# A nanobody against a peroxiredoxin from Kaistella carnis

The surface this nanobody covers is a helix near the target's C-terminus, together with the loop leading into it. Aromatic and aliphatic side chains lie there among charged and polar ones. The target is a peroxiredoxin family protein from Kaistella carnis, possibly a single domain of it.

Target sequence: MSCKIILKNAAISALIFGSSWCSACPEELLQISGLYSKWKEQGVEVVFVSLDTDAEVFKKFVDRFPFISISDYKKWESPAVKNYHIFETPTIFLLDKNRKIILRPNDAKQLDSWIDFYLIKGNQ

Starting nanobody: EVQLLESGGGLVQPGGSLRLSCAASGRISDAAQMAWFRQAPGKERELVSEIYYRGGTRYADSVKGRFTISRDNSKNTLYLQMNSLKPEDTAVYYCNALYREGGRFVNYWGQGTLVTVSS

Computed backbone of the complex, before any changes:
């Protein structure tokens, strides 16, 4: 079976929590956007989880970003926000192929460095 | 296990310079990241500078232009060159290294070296 042969999960994922009303989030997400093309080619997934509560505000905000962006419009009541214990935005996680948190980068620059290390050293 | 040992701390007058060293027992070329932190009396430990796996660096705003992080992989040593020292730089300085071991990321810390900037 083709699926059993391989679900190639050599890639890692960046999970970012933020919002349009978070003052630091636009710049951080733009920095991540600038790195996304490279990461995508390396098999890295990026998901932005927004705490926005208005669908039109959310849509307009994320239209500028190339990565997957989602919101359940529940702000701090979102199950994802509660499950990941989000107390501030932006919050960035680096996840392994099994969606386990392996690192918590402080910004896009640290995230990029740790992705690079993981792809070279961590998969071996 | 990696052991980190800082040296080079001491008493220096404002405007002076010091170079901190951190000797590592393991290969620092294998570290995901190395860093210097500091903790002043009555304050929380704070990041001073970090150096990434491929050599990129980052500095706290309070030290930009005055401090330089570097490493010598052949000597397994991390450095912090501190110039134009101010009384506000008085703190215990800690070496930190992040490694990937057995499928996990592990932080190692030195015991620290005291830097005092005083007239």
């Amino acid at each position: 079976m083709s699926c059993k042969i391989i679900l190639k999960n050599a890639a890692i994922s960046a999970l970012i929590f933020g919002s349009s009303w978070c003052s630091a989030c636009p710049e951080e997400l733009l920095q991540i956007s600038g790195l996304y093309s490279k990461w995508k080619e390396q098999g890295v997934e990026v998901v932005f989880v927004s705490l926005d509560t208005d669908a039109e505000v959310f849509k307009k905000f994320v239209d500028r970003f190339p990565f997957i962006s989602i919101s359940d419009y529940k702000k701090w009541e979102s199950p994802a926000v509660k499950n990941y214990h989000i107390f501030e935005t932006p919050t960035i996680f680096l996840l392994d192929k099994n969606r386990k948190i392996i690192l918590r980068p402080n910004d896009a620059k640290q995230l990029d460095s740790w992705i690079d290390f993981y792809l070279i050293k961590g998969n071996q | 296990e990696v052991q980190l040992l800082e040296s080079g701390g001491g008493l220096v007058q404002p405007g002076g310079s010091l170079r901190l060293s951190c000797a590592a027992s393991g290969r620092i070329s294998d570290a995901a990241q190395m860093a210097w932190f500091r903790q002043a009396p009555g304050k929380e430990r704070e990041l001073v500078s970090e150096i990434y796996y491929r050599g990129g660096t980052r500095y706290a705003d309070s030290v930009k232009g005055r401090f330089t992080i570097s490493r010598d992989n052949s000597k397994n040593t991390l450095y912090l060159q501190m110039n134009s020292l101010k009384p506000e730089d008085t703190a215990v300085y800690y070496c930190n290294a992040l490694y990937r071991e057995g499928g996990r990321f592990v932080n190692y810390w030195g015991q620290g070296t005291l830097v005092t900037v005083s007239s």

All structures here are predicted, and every verdict on binding is computed from them rather than measured. Numbering runs sequentially along each chain and follows no antibody scheme. Each trial makes one or more replacements in the incumbent, the best design so far, and is judged against it.

## 1. A31P and Y53F

What happens with A31P in CDR1 and Y53F in CDR2?

Prediction: Binding is essentially unchanged, and the starting design stays. Proline, like alanine, only grazes target Phe117. Binder Phe53 keeps tyrosine's contacts with target Phe117, Ile120 and Lys121, suggesting that the hydroxyl adds little. Binder Arg100 loses its hydrogen bond to the backbone of target Gly122.

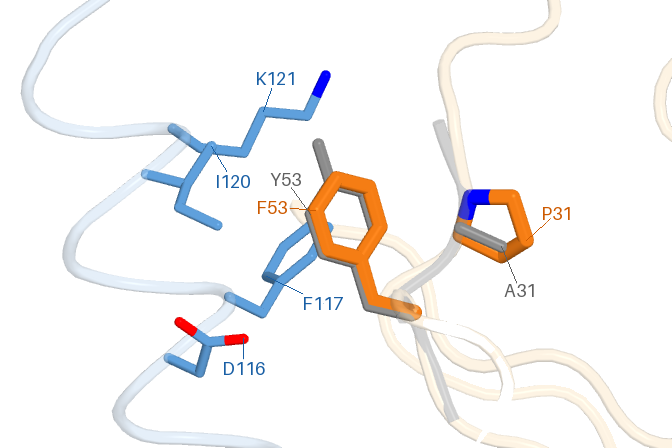
Y53F and A31P near target Phe117, Ile120 and Lys121, with old side chains gray, new ones orange and target residues blue. Each close-up shows one of several predicted models, with close polar atoms joined by dashes; the text goes by what most predictions agree on, which may be fewer bonds.

## 2. Y53W

How does Y53W fare on its own?

Prediction: The variant is expected to bind far more tightly and becomes the incumbent. Tryptophan retains the packing against target Phe117, Ile120 and Lys121 and also reaches Asp116. In this setting, its larger ring probably helps by covering more of the helix.

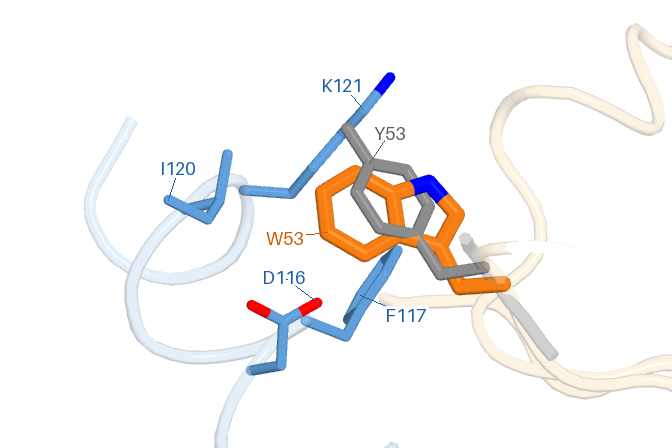
Y53W beside target Asp116, Phe117, Ile120 and Lys121.

## 3. A32P and E50K

What follows from A32P in CDR1 with E50K in CDR2?

Prediction: This pair is modelled to bind far more weakly and is dropped. In the incumbent, Ala32 rests on target Phe117 and Glu50 hydrogen-bonds to target Gln110. The variant cannot be placed reliably. Proline may distort the loop, or the charge reversal may upset the polar contact.

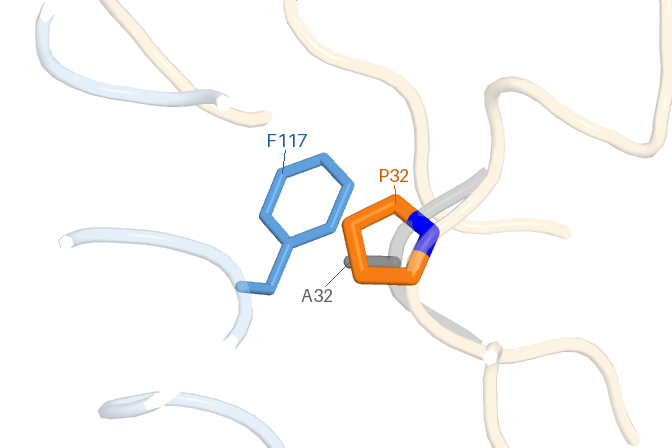
A32P near target Phe117, laid onto the earlier design's pose.

## 4. Y52F and R100W

Suppose Y52F in CDR2 comes with R100W in CDR3: what then?

Prediction: The design should bind more tightly, according to the model, and both replacements carry forward. Binder Phe52 lies against target Lys109, Gln110 and Ser113, as tyrosine did. Binder Trp100 keeps arginine's packing on target Phe117, Tyr118 and Gly122 but gives up the hydrogen bond to Gly122. An indole may suit those aromatic neighbours, though neither replacement is tested alone.

Elsewhere, binder Arg58 gains packing on target Lys109. The binder also loses Asp30's salt bridge, Gln33's hydrogen bond and Arg54's packing with target Lys121, Gln110 and Asp116, respectively.

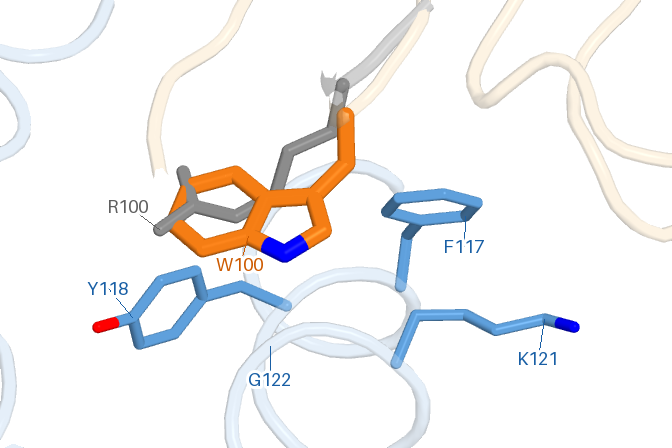
R100W beside target Phe117, Tyr118 and Gly122.

## 5. A32T and R58K

What do A32T in CDR1 and R58K in CDR2 do?

Prediction: Much weaker binding is expected, so the incumbent stands. Its Ala32 touches target Phe117, while its Arg58 forms a salt bridge with target Asp107 and leans on Lys109. No dependable arrangement emerges for the variant. Lysine preserves the charge, so crowding by branched threonine is a plausible but unproven cause.

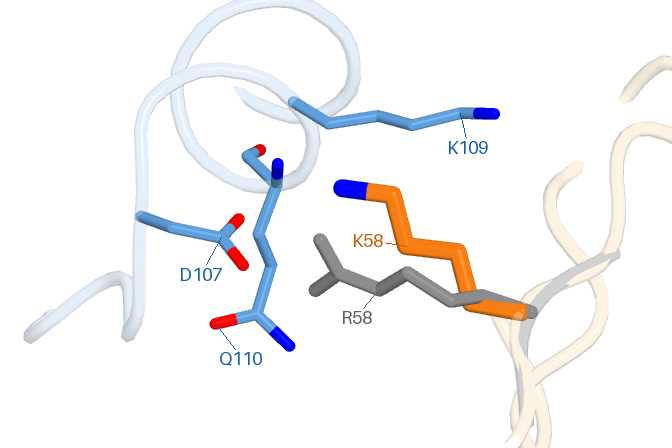
R58K near target Asp107 and Lys109, superimposed on the earlier pose.

## 6. Q33F and W53Y

Where do Q33F in CDR1 and W53Y in CDR2 lead?

Prediction: Computed binding stays about level, and neither is kept. Binder Phe33 packs against target Trp114 without glutamine's hydrogen bond. Binder Tyr53 holds target Phe117 but loses Asp116, Ile120 and Lys121. Given trial 2, phenylalanine may be offsetting a loss, or tryptophan may matter less in this background.

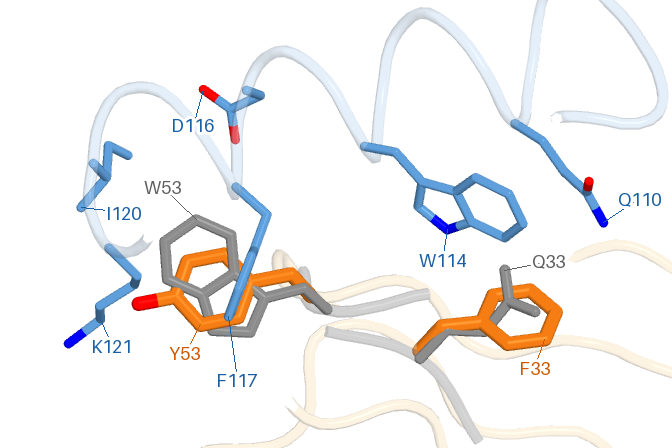
W53Y and Q33F with target Trp114, Asp116, Phe117, Ile120 and Lys121.

## 7. A32W and F105W

How does the interface respond to A32W in CDR1 and F105W in CDR3?

Prediction: The nanobody is predicted to bind far more weakly, and both are discarded. Binder Ala32 and Phe105 both meet target Phe117 in the incumbent, with Phe105 also covering Ile102, Leu103 and Tyr118. Either tryptophan could be too bulky, but the variant yields no trustworthy complex to inspect.

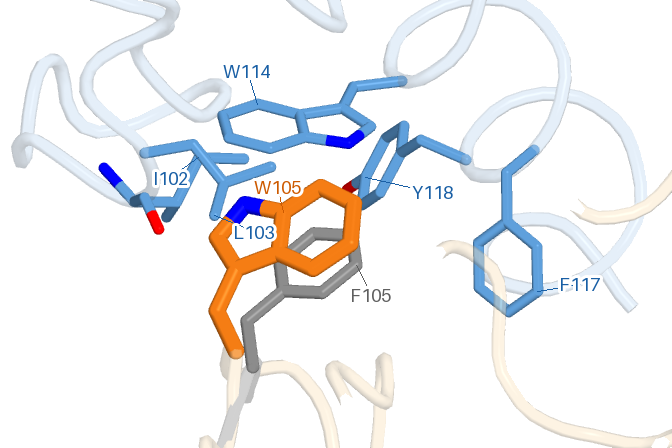
F105W overlaid on the earlier pose, among target Ile102, Leu103, Phe117 and Tyr118.

## 8. F105N

And what of F105N alone?

Prediction: It is expected to bind more weakly, so Phe105 stays. Asparagine trades the packing on target Ile102, Leu103, Phe117 and Tyr118 for a hydrogen bond to the Ile102 backbone. Other contacts shift too: binder Asp30 regains its salt bridge, and binder Gln33 replaces Glu50 in hydrogen-bonding to target Gln110. The polar gains apparently cannot repay the lost hydrophobic cover.

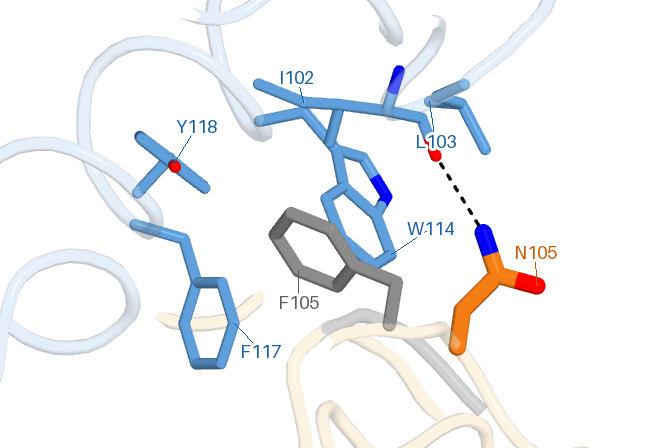
F105N among target Ile102, Leu103, Phe117 and Tyr118.

## 9. Q33N and R58N

What comes of two asparagines, Q33N in CDR1 and R58N in CDR2?

Prediction: Modelled to bind more tightly, this design becomes the incumbent. Binder Asn33 keeps both the hydrogen bond and the packing with target Trp114. Binder Asn58 only brushes target Asp107 and Lys109, giving up the salt bridge, while binder Glu50 gains packing on target Gln110. Shorter side chains may let the surfaces settle together, but the contacts do not clearly explain the gain.

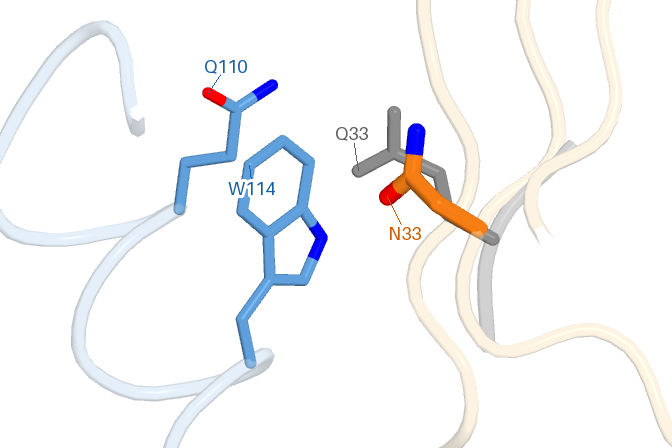
Q33N beside target Gln110 and Trp114.

## 10. F52Y

Does restoring a CDR2 hydroxyl through F52Y matter?

Prediction: Expected binding hardly moves, and the incumbent remains. Tyrosine still meets target Lys109 and Ser113, although both it and binder Glu50 stop packing against target Gln110. Either ring seems adequate here.

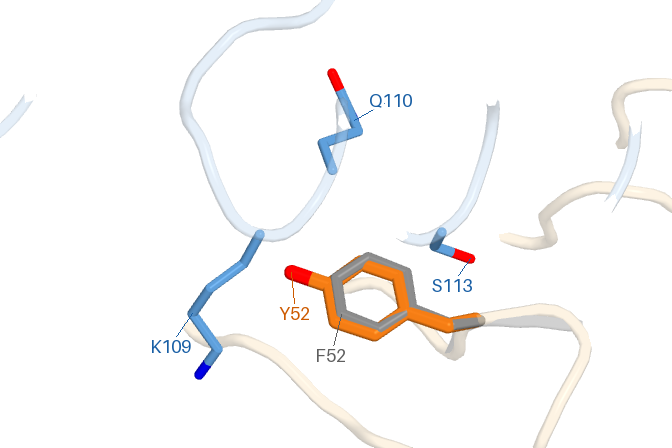
F52Y beside target Lys109, Gln110 and Ser113.

## 11. T57I and L98Y

What is the effect of T57I in CDR2 with L98Y in CDR3?

Prediction: The variant is computed to bind far more weakly and is set aside. In the incumbent, Thr57 makes a backbone hydrogen bond with target Lys109, and Leu98 nestles against target Leu103 and Trp114. Tyrosine may overfill that space, but the variant's placement is uncertain and isoleucine could also contribute.

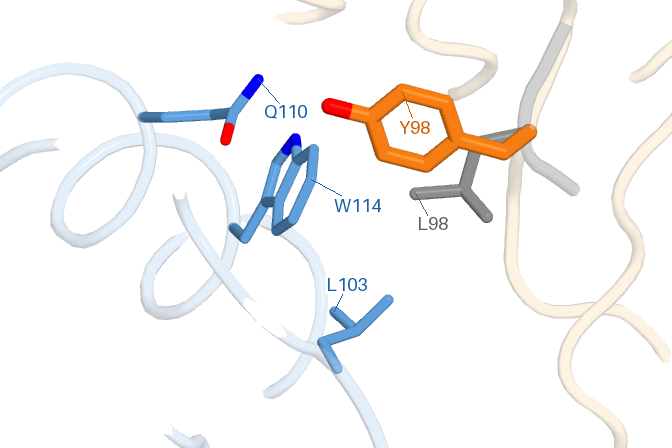
L98Y near target Leu103 and Trp114, laid onto the earlier pose.

## 12. N33M and L98E

How about N33M in CDR1 together with L98E in CDR3?

Prediction: Modelled binding falls sharply, leaving the incumbent in place. Both original residues contact target Trp114, and no credible pose shows what their successors do. Methionine lacks asparagine's hydrogen-bonding amide, and glutamate would bring a charge to a hydrophobic spot. Either could be costly.

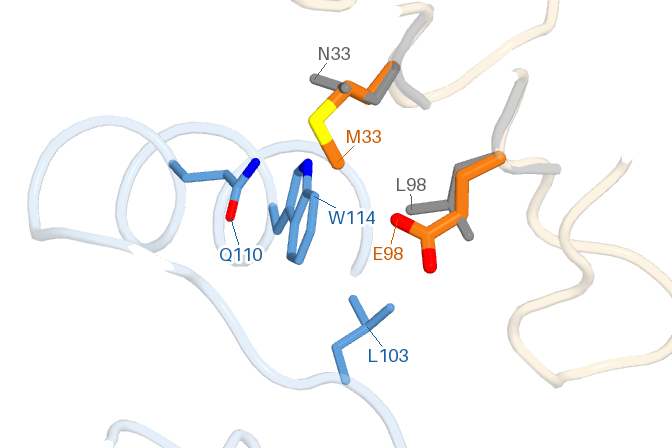
L98E and N33M on the earlier pose, with target Leu103, Gln110 and Trp114.

## 13. W100L

What changes with W100L in CDR3?

Prediction: The two designs are expected to bind about equally, and Trp100 is retained. Leucine keeps target Phe117 and exchanges Tyr118 and Gly122 for Lys121. This suggests that a hydrophobic side chain can serve here without being aromatic.

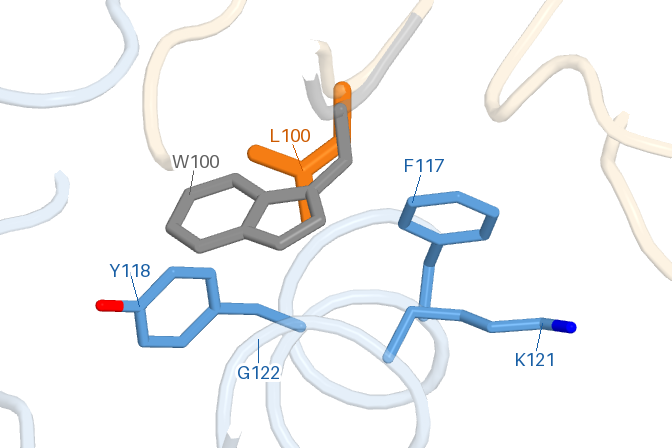
W100L beside target Phe117, Tyr118, Lys121 and Gly122.

## 14. A31K and F52L

How do A31K in CDR1 and F52L in CDR2 compare with the incumbent?

Prediction: The pair is predicted to bind much more weakly and is not adopted. Binder Ala31 scarcely reaches target Phe117, whereas binder Phe52 spans target Lys109, Gln110 and Ser113. Leucine may not match that flat ring, or lysine may intrude. Without a reliable complex, the cause stays open.

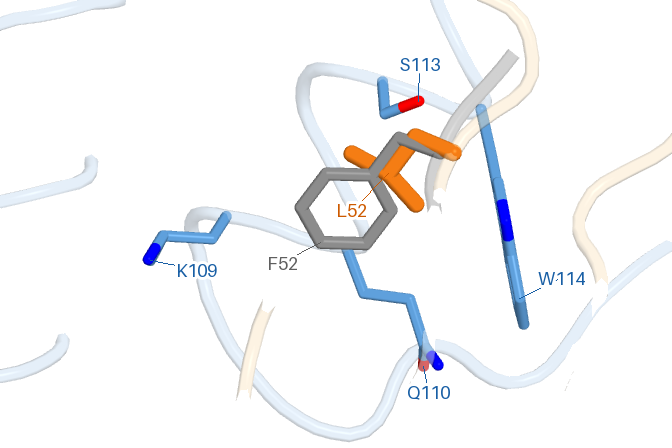
F52L superimposed on the earlier pose, near target Lys109, Gln110 and Ser113.

## 15. A32G and W53Q

What results from A32G in CDR1 and W53Q in CDR2?

Prediction: This variant is expected to bind far more weakly, and the incumbent holds. No convincing bound arrangement is found. Glycine removes the methyl group that touches target Phe117, and glutamine removes the ring covering Asp116, Phe117, Ile120 and Lys121. Lost packing is a likely reason, though each replacement's share is unknown.

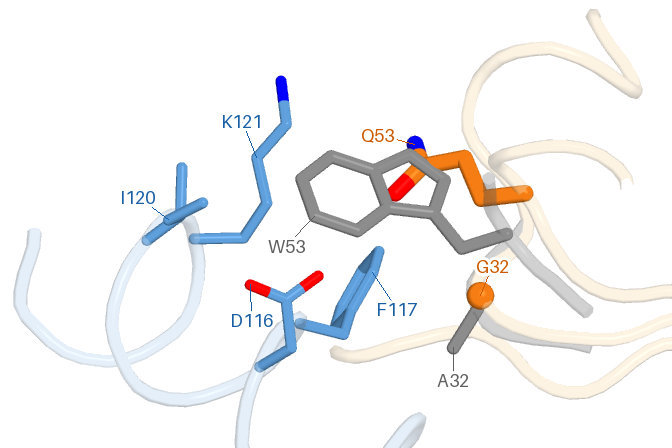
W53Q and A32G overlaid on the earlier pose, with target Asp116, Phe117, Ile120 and Lys121.

## What this target wants

The best design comes from trial 9 and carries Q33N, Y52F, Y53W, R58N and R100W. It has a confidently modelled interface and is predicted to bind far more tightly than the start.

Final nanobody: EVQLLESGGGLVQPGGSLRLSCAASGRISDAANMAWFRQAPGKERELVSEIFWRGGTNYADSVKGRFTISRDNSKNTLYLQMNSLKPEDTAVYYCNALYWEGGRFVNYWGQGTLVTVSS

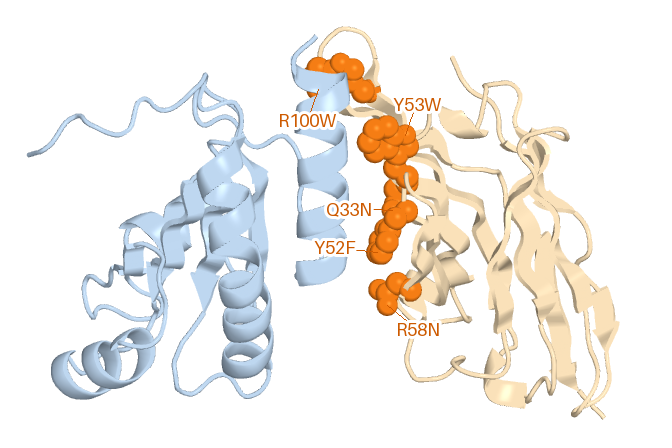
The final complex, with the target pale blue, the binder pale orange and side chains that differ from the start as orange spheres.

The predictions favor hydrophobic cover around target Trp114, Phe117 and Tyr118. On the binder, that means tryptophan at 53, the clearest single gain, although tyrosine does about as well when paired with Phe33. They also favor phenylalanine at 105, phenylalanine or tyrosine at 52, and tryptophan or leucine at 100, with Ala32 and Leu98 left in place.

Polar contacts complete the interface: binder Asn33, Glu50, Arg54 and Thr57 pair with target Trp114, Gln110, Asp116 and Lys109, respectively. The salt bridges from binder positions 30 and 58 appear dispensable.

The predictions argue against a small polar residue at binder position 105. They also discourage changing Ala32 or Leu98, reversing the charge at 50, or removing the rings at 52 and 53, although those warnings all rest on paired replacements.